Biochemist: What is the target, and where is the site?

Structural biologist: It is a bacterial plasmid stabilization protein. The site spans helices and neighbouring strands, with hydrophobic side chains flanked by charged ones. All structures and binding outcomes here are computed, not measured.

Biochemist: The target sequence is: MTYQLQFTDIALANLKKYPVKDQSLILGKTEQLADQPLQKSNVKRLVDFDVSYRLRAGNYRIFFERDDTLKIIDIIDILPRDRAYQRNR

The starting antibody Fv is: VH: EVQLVESGGDLVKPGGSLKLSCAASGFTFSDYSMSWVRQTPDKRLEWVATIFFLGLRTYYPDTVKGRFTISRDNAKNTLYLQMSSLKSEDTAMYYCTRGGSNGFTSGYYFQYWGQGTSVTVSS VL: NIMMTQSPSSLAVSAGEKVTMNCKSSQSLLYKFRGKDYLAWYQQKPGQSPKLLIYWASKRESGVPDRFTGSGSGTDFTLTISSVQTEDLAVYYCHQTLQGPNNTFGGGTKLEIK

A model of the two together, with the target as the first chain:
């Protein structure tokens, strides 16, 4: 089941700052997530955080929401591993 | 200053193929997702394809999936639509569109439109 | 797919009159994670390509006159032209952008000026 991908302005702005090789890796991982949205590999449900899910992509963390009724994967932010959990708003 | 100029529309027979082009200027093309939207003779609008800014992800409605291929050449600031297995229902004006600011996908709105290029599929 | 229904299909008014046209979606367009209705309005004048007027149901695109107002939420949306000008002769389309692979347009409302 393929879900629609969409990105926040913040997520796209951050993505565009990263090296093109990393952009390609990250976009490939978001595509895999949209094609298999219920897969749990590299996905973690976050508790007491402002975003519900995180996907690992190499040295990056992809924070997203999932709406199973509308079939949407909404990429909220994309951060390097060392800064990912300092995000609060 | 944003300009989108489509070309390549023609009269073709059913089962034929055609490749449309869209020359973009006035913005950083590689920062934006791009789409094709068509308008049929009865004036209905229908989205037909979207491609992400690096070209790594594409979307199609079921009506054209498997027959149409959207692509882009960011070095040439050009968007393409390769159409094959054309049907009379594909007769339309085809518009090149750019989504909203910051390179959003087609999920928000179509901010800029070209003048369109006409495709007629007829025996 | 989210179906979009516009009404009326056409109308004619005199310059200076107020015009209201409606758009209804088969599902709510309110996106809970951003609190916005993913509904846009386009104007297409004779012989021209469509032009964006309104996005997020009520946000006016830059350069669009104040007489154009988008309103509504959920499934029911309205485009209002407070004092119609002769150059407003066009077909007006609503567009849902919430369901990307199947983003869809309404059938249009044709506005004529008497």
């Amino acid at each position: 089941m393929t879900y629609q991908l969409q990105f926040t302005d913040i997520a796209l702005a951050n993505l565009k700052k990263y090296p093109v090789k990393d952009q390609s890796l990250i976009l490939g991982k978001t595509e895999q997530l949209a094609d298999q949205p219920l897969q749990k590999s590299n996905v973690k449900r976050l508790v007491d955080f402002d975003v519900s899910y995180r996907l690992r992509a190499g040295n990056y963390r992809i924070f997203f929401e999932r709406d199973d009724t509308l079939k949407i994967i909404d990429i909220i932010d994309i951060l390097p591993r060392d800064r990912a959990y300092q995000r609060n708003r | 200053e944003v300009q989108l100029v489509e070309s390549g529309g023609d009269l073709v027979k059913p089962g034929g193929s055609l490749k449309l082009s869209c020359a973009a200027s006035g913005f950083t093309f590689s920062d934006y997702s791009m789409s094709w939207v068509r308008q049929t003779p009865d004036k209905r609008l229908e989205w037909v394809a979207t491609i992400f800014f690096l070209g790594l992800r594409t979307y199609y409605p079921d009506t054209v999936k498997g027959r149409f291929t959207i692509s882009r050449d960011n070095a040439k600031n050009t968007l393409y639509l390769q159409m094959s297995s054309l049907k009379s229902e594909d007769t339309a004006m085809y518009y090149c569109t750019r989504g909203g600011s910051n390179g959003f996908t087609s999920g928000y709105y179509f901010q800029y439109w070209g003048q369109g290029t006409s495709v007629t599929v007829s025996s | 797919n989210i179906m979009m229904t516009q009404s009326p299909s056409s109308l004619a008014v005199s310059a200076g009159e107020k015009v209201t046209m409606n758009c209804k979606s088969s599902q709510s367009l309110l996106y809970k994670f951003r609190g916005k209705d993913y509904l846009a309005w386009y104007q297409q004048k004779p012989g021209q390509s469509p032009k964006l007027l309104i996005y997020w149901a009520s946000k006016r695109e830059s350069g669009v006159p104040d007489r154009f107002t988008g309103s509504g939420s959920g499934t029911d949306f309205t485009l209002t032209i407070s004092s119609v000008q002769t150059e407003d002769l066009a077909v007006y389309y609503c567009h849902q952008t919430l369901q990307g692979p199947n983003n869809t347009f309404g059938g249009g409302t044709k506005l004529e000026i008497k």

Numbering runs sequentially along each chain. Antibody residues are marked heavy or light, and the others are the target's. Suppose heavy N102S and G107S were present. Would this Fv become a poorer binder?

Structural biologist: Yes, a poorer one, by prediction. Heavy N102 in CDR-H3 rests against target D9, while heavy G107 has no lasting contact. The variant has no reliable pose. A shorter side chain or the loss of glycine's flexibility could be responsible.

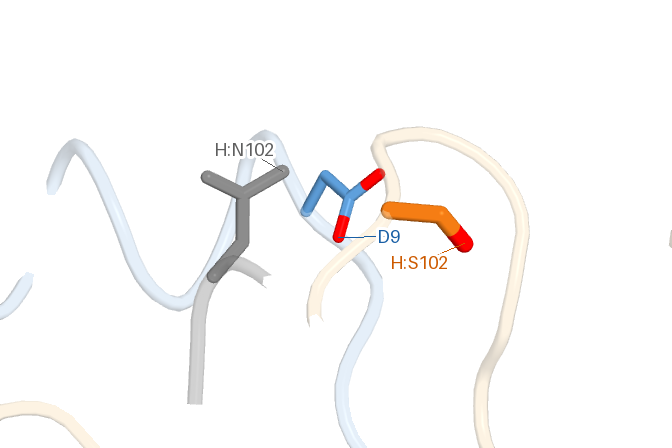
Heavy N102S near target D9, overlaid on the earlier pose, with the old side chain gray, the new orange and the target blue. Throughout, dashed lines are the polar contacts of just the one model drawn; the text counts only contacts that most of the models share.

Biochemist: Is the interaction likely to be reinforced by heavy L56F with light Q27M?

Structural biologist: Yes, likely reinforced, and this becomes the template. The contacts don't explain it. Heavy L56 in CDR-H2 lies against target L27, whereas the phenylalanine finds no steady partner. Light position 27 only grazes target L70 either way.

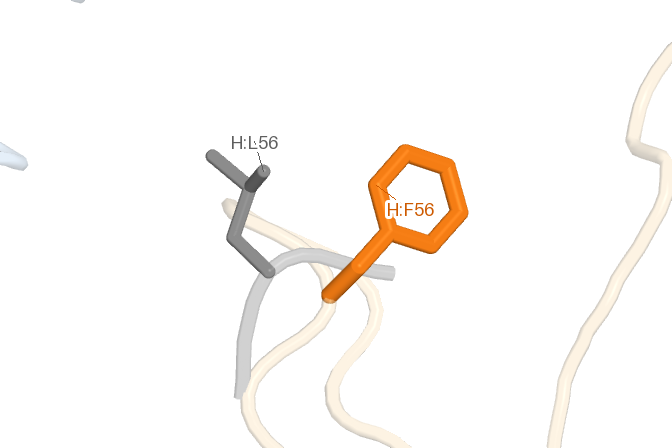
Heavy L56F, with the old binder overlaid on the new pose and no target residue close enough to draw.

Biochemist: Do light Y31W and G100D undermine what the template does well?

Structural biologist: Yes, they are predicted to undermine it. Light Y31 in CDR-L1 hydrogen-bonds to target Q6 and D74. Tryptophan keeps the D74 bond and adds contact with D67, L70 and I72, but loses Q6. Light D100 retains the backbone bond to Q4. Meanwhile heavy R57 and Y59 lose their bonds to the target backbone, so the bulkier ring may shift the whole fit.

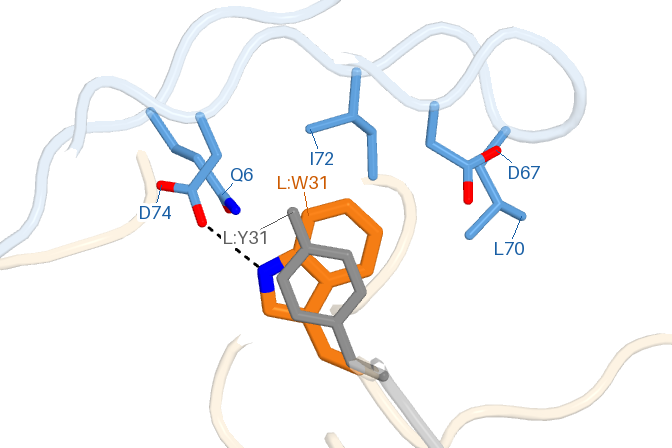
Light Y31W with target Q6, D67, L70, I72 and D74.

Biochemist: Is the variant with heavy L54H, Y59S and G103W plus light Y31V a weaker or stronger partner?

Structural biologist: Much weaker, the prediction suggests, with no dependable pose. Heavy L54 covers target L27, heavy Y59 bonds to the L5 backbone, and light Y31 bonds to Q6 and D74. Serine probably falls short, valine has no hydroxyl, and tryptophan may crowd target L12. The blame cannot be divided.

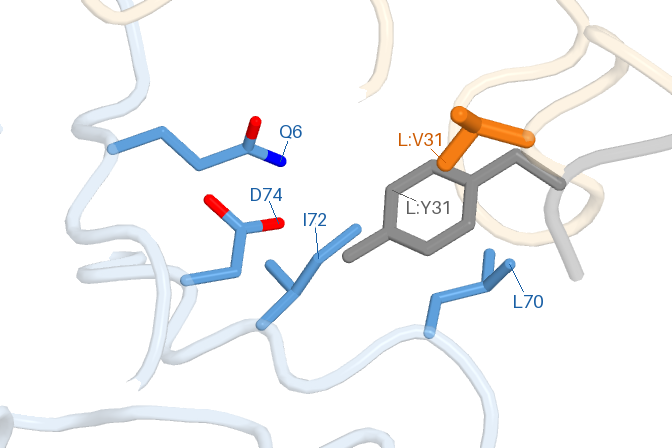
Light Y31V with target Q6, L70, I72 and D74.

Biochemist: Suppose we have heavy G103K and light L30F. Would binding be poorer?

Structural biologist: Yes, it is modelled as poorer. Neither new side chain engages the target steadily. Despite small gains at Q6 and I72, heavy D31 loses its salt bridge with target K16, perhaps disturbed by the added positive charge.

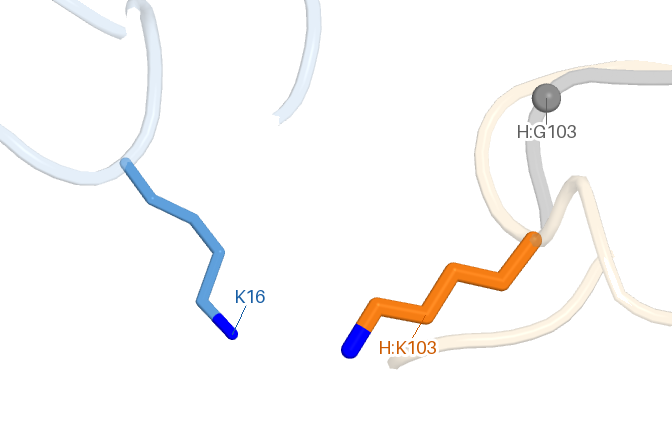
Heavy G103K and target K16, with the old binder overlaid on the new pose.

Biochemist: Are heavy F53M, S101D and T105I with light Y31R likely to reinforce the interaction?

Structural biologist: No, likely undermined, and severely; no clear pose emerges. Heavy F53 loses the ring that meets target L12, and light Y31 the ring that meets D74. Heavy S101D also puts an acid near target D9, which could repel it.

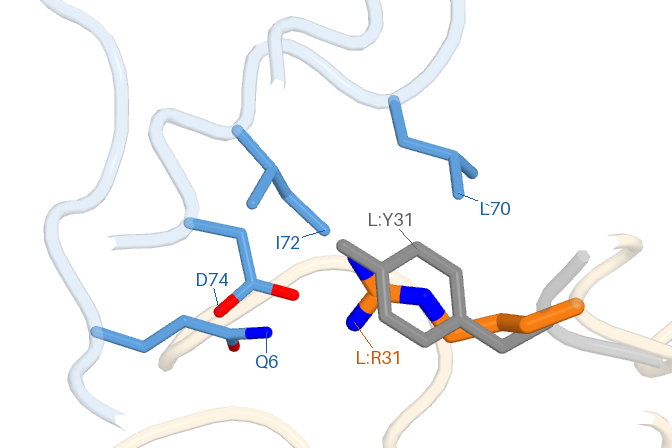
Light Y31R overlaid on the earlier pose, with target Q6, L70, I72 and D74.

Biochemist: Does heavy Y108N with light M27Q, Q99L and G100I undermine the template?

Structural biologist: No, it is predicted to build on it, and becomes the new template. Light position 27 returns to glutamine, and heavy N108 gives up the tyrosine's contact with target Q4. In CDR-L3, light L99 only brushes Q4 and L70, while light I100 keeps the backbone bond to Q4 and light L98 adds another. Heavy F53 gains L27 and light Y31 regains I72, though heavy F52 leaves F7. The loop may sit better, but no replacement is isolated.

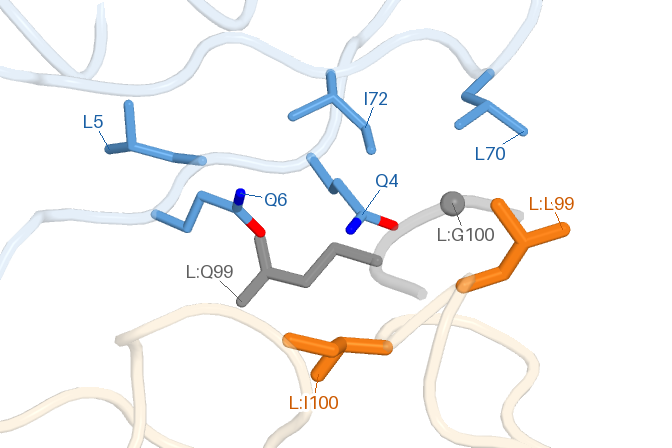
Light Q99L and G100I with target Q4, L5, Q6, L70 and I72.

Biochemist: Is the variant with heavy F52Y, F53Y and F56I plus light L98Y weaker or stronger?

Structural biologist: Far weaker, it appears from the prediction, and its placement is uncertain. In this template the three phenylalanines together cover target L5, F7, L12 and L27, with heavy F56 now engaged. Hydroxyls may be costly to bury in that greasy patch, and isoleucine offers less surface. Light L98Y also alters a contact with L70.

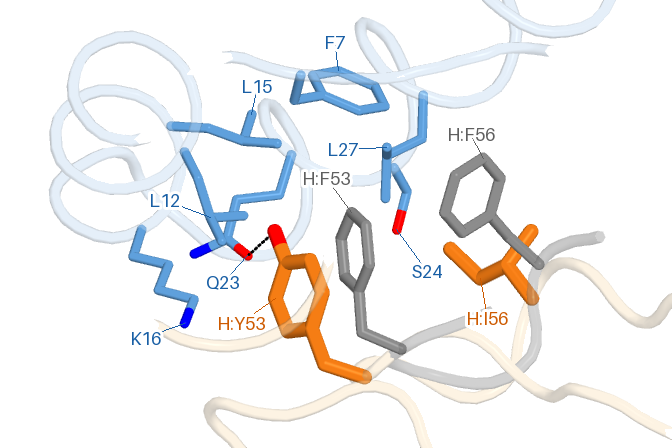
Heavy F53Y and F56I with target F7, L12, L15, K16, Q23, S24 and L27.

Biochemist: Suppose heavy F52L and T105R were present. Would the Fv be a poorer binder?

Structural biologist: No, a better one by prediction, so both enter the template. Heavy L52 touches target L5 more lightly than phenylalanine does. Heavy T105 skims F7, and arginine also skims D9 and L12. Attraction to D9 is plausible, though no salt bridge appears. Light L99 now settles against L70.

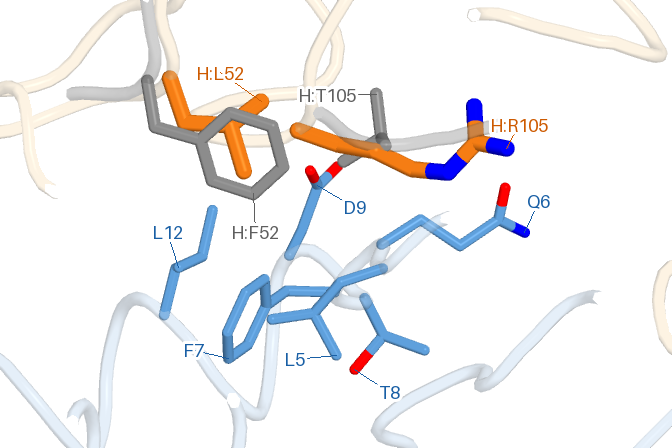
Heavy T105R and F52L with target L5, Q6, F7, T8, D9 and L12.

Biochemist: Is the interaction likely to be reinforced by heavy F53N and light I100G?

Structural biologist: No, likely much undermined. Heavy F53 spans target F7, L12, L15 and L27, while the small, polar asparagine keeps only L12. Light G100 loses the backbone bond to Q4, and heavy R57 its salt bridge with D35. New contacts with K16 and F7 apparently cannot compensate.

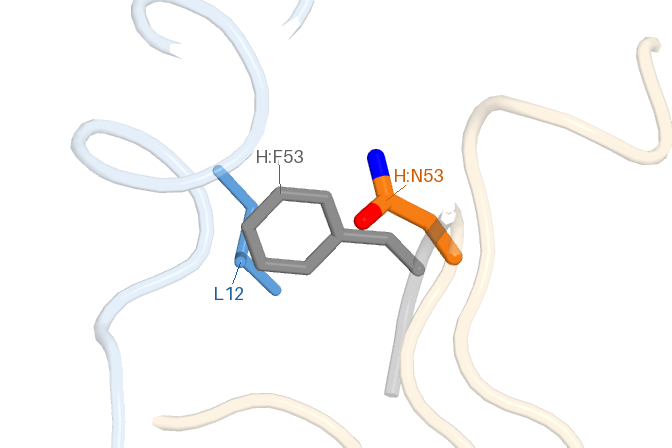
Heavy F53N and target L12, with the old binder overlaid on the new pose.

Biochemist: Do light Y31R and I100K undermine the template?

Structural biologist: Yes, heavily, as modelled, leaving no trustworthy pose. Light Y31 lies across target L70 and I72 while bonding to D74. Arginine could pair with that acid, but probably replaces the ring poorly. The lysine adds another charge where light I100 bonds to Q4.

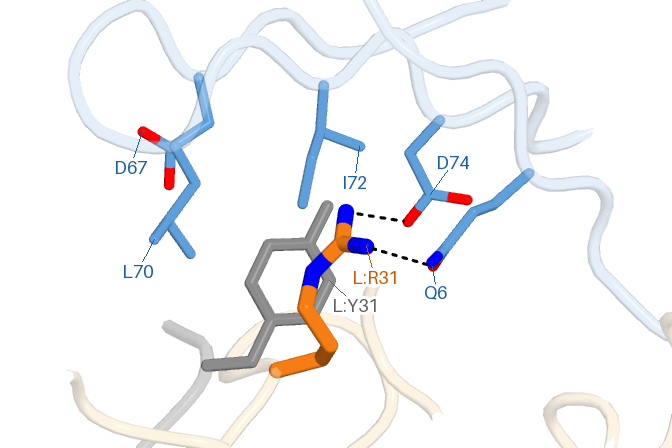
Light Y31R with target Q6, D67, L70, I72 and D74.

Biochemist: Is the light Y31Q and P101T variant a weaker or stronger partner?

Structural biologist: Much weaker, by prediction. Glutamine bonds to target Q6 but abandons L70, I72 and D74, and threonine loses the proline's contact with Q4. Light K32 gains a salt bridge with D67, which seems a poor exchange for that close fit.

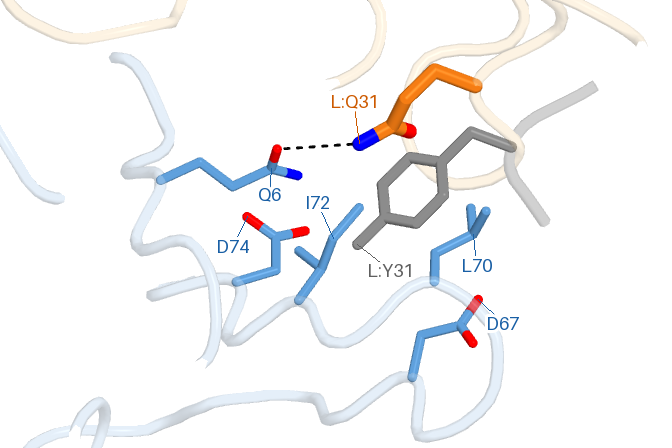
Light Y31Q with target Q6, D67, L70, I72 and D74.

Biochemist: Suppose we have heavy L54I and F104V with light I100L and P101D. Would binding be poorer?

Structural biologist: Yes, poorer is expected, although each gains something locally. Heavy I54 meets target L12 and L27, heavy V104 reaches F7, light L100 leans on Q4, and light D101 bonds to it. However, heavy F53 loses F7 and L27, and heavy F56 loses L5. The newcomers may displace more useful aromatic contacts.

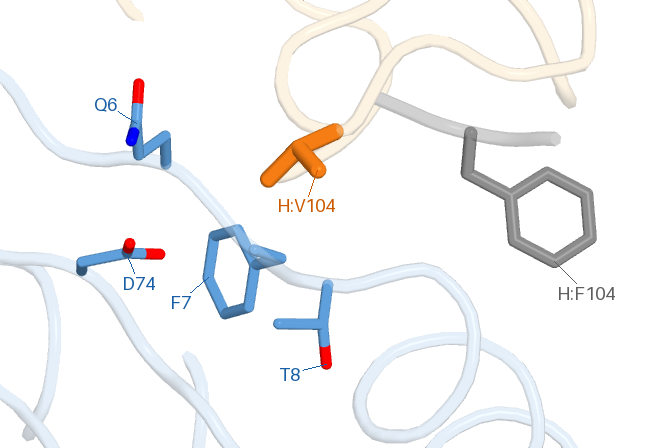
Heavy F104V with target Q6, F7, T8 and D74, the old binder overlaid on the new pose.

Biochemist: Are heavy D31E and light F33N likely to reinforce the interaction?

Structural biologist: No, likely undermined by a wide margin. Heavy E31 keeps the salt bridge with target K16, and light N33 still touches E65, so the contacts don't account for the drop.

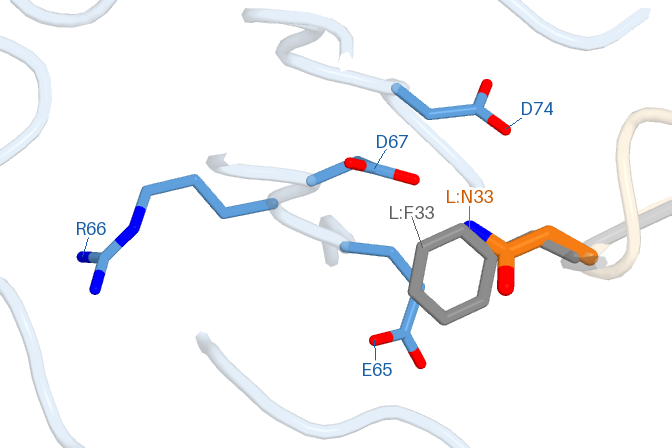
Light F33N with target E65, R66, D67 and D74.

Biochemist: Do heavy F53N, F56I and Y59Q with light L99P undermine the template?

Structural biologist: Yes, greatly, according to a prediction that settles on no pose. The variant strips CDR-H2 of rings that cover the hydrophobic patch and of the tyrosine that bonds to the target L5 backbone. Proline may also distort CDR-L3 beside L70.

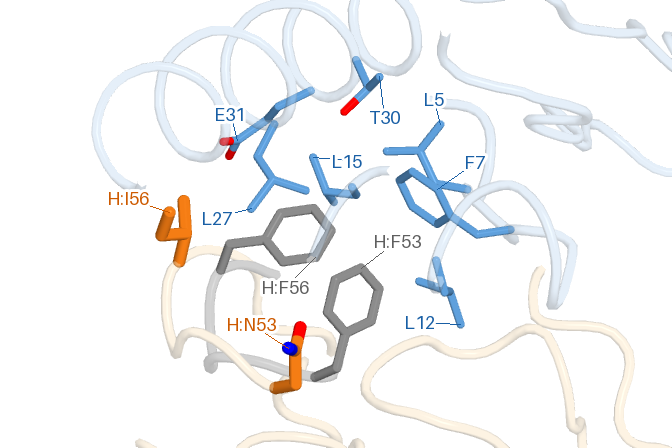
Heavy F56I and F53N with target L5, F7, L12, L15, L27, T30 and E31.

Biochemist: Is heavy D31E with light Y31H, F33E and L99Y a weaker or stronger partner?

Structural biologist: Far weaker in the model, with no convincing placement. Light E33 would face target E65, inviting repulsion. Histidine may not span L70, I72 and D74 as light Y31 does, and the template's contacts with K16 and L70 are altered too.

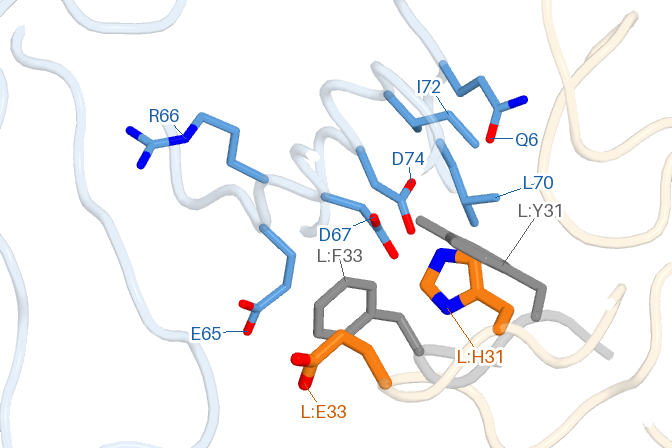
Light Y31H and F33E with target Q6, E65, R66, D67, L70, I72 and D74.

Biochemist: Which design is best overall?

Structural biologist: The template with heavy F52L, L56F, T105R and Y108N and light Q99L and G100I. It is predicted to bind far better than the start, with moderate confidence in its interface.

Its sequence is: VH: EVQLVESGGDLVKPGGSLKLSCAASGFTFSDYSMSWVRQTPDKRLEWVATILFLGFRTYYPDTVKGRFTISRDNAKNTLYLQMSSLKSEDTAMYYCTRGGSNGFRSGNYFQYWGQGTSVTVSS VL: NIMMTQSPSSLAVSAGEKVTMNCKSSQSLLYKFRGKDYLAWYQQKPGQSPKLLIYWASKRESGVPDRFTGSGSGTDFTLTISSVQTEDLAVYYCHQTLLIPNNTFGGGTKLEIK

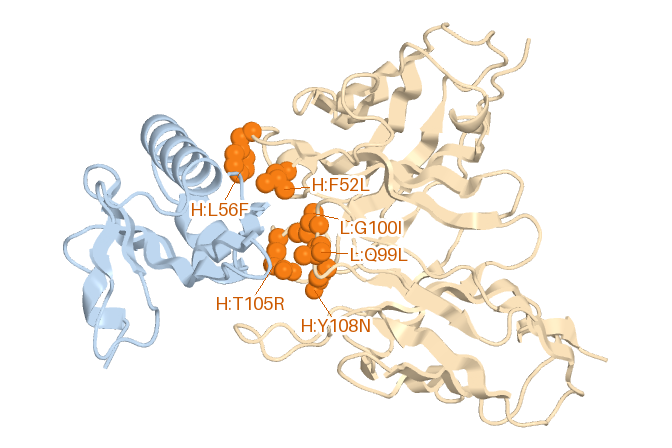
The final complex, with the target pale blue, the binder pale orange and side chains that differ from the start as orange spheres.

Biochemist: What does this target want from a binder?

Structural biologist: The predictions favor phenylalanines at heavy 53 and 56 over target L5, F7, L12, L15 and L27. They favor tyrosine at light 31, combining a ring for L70 and I72 with a hydroxyl for D74. Light L98 and L99 cover L70, the CDR-L3 backbone bonds to Q4, and heavy Y59 bonds to the L5 backbone. Opposite charges line the rim: heavy D31 with K16, heavy R57 with E31 and D35, and light R34 with D74.

Since the replacements come in groups, individual effects remain inferences. Still, the predictions argue against polar residues at heavy 53, replacing light Y31 or F33, and adding contacts at the expense of the aromatic core.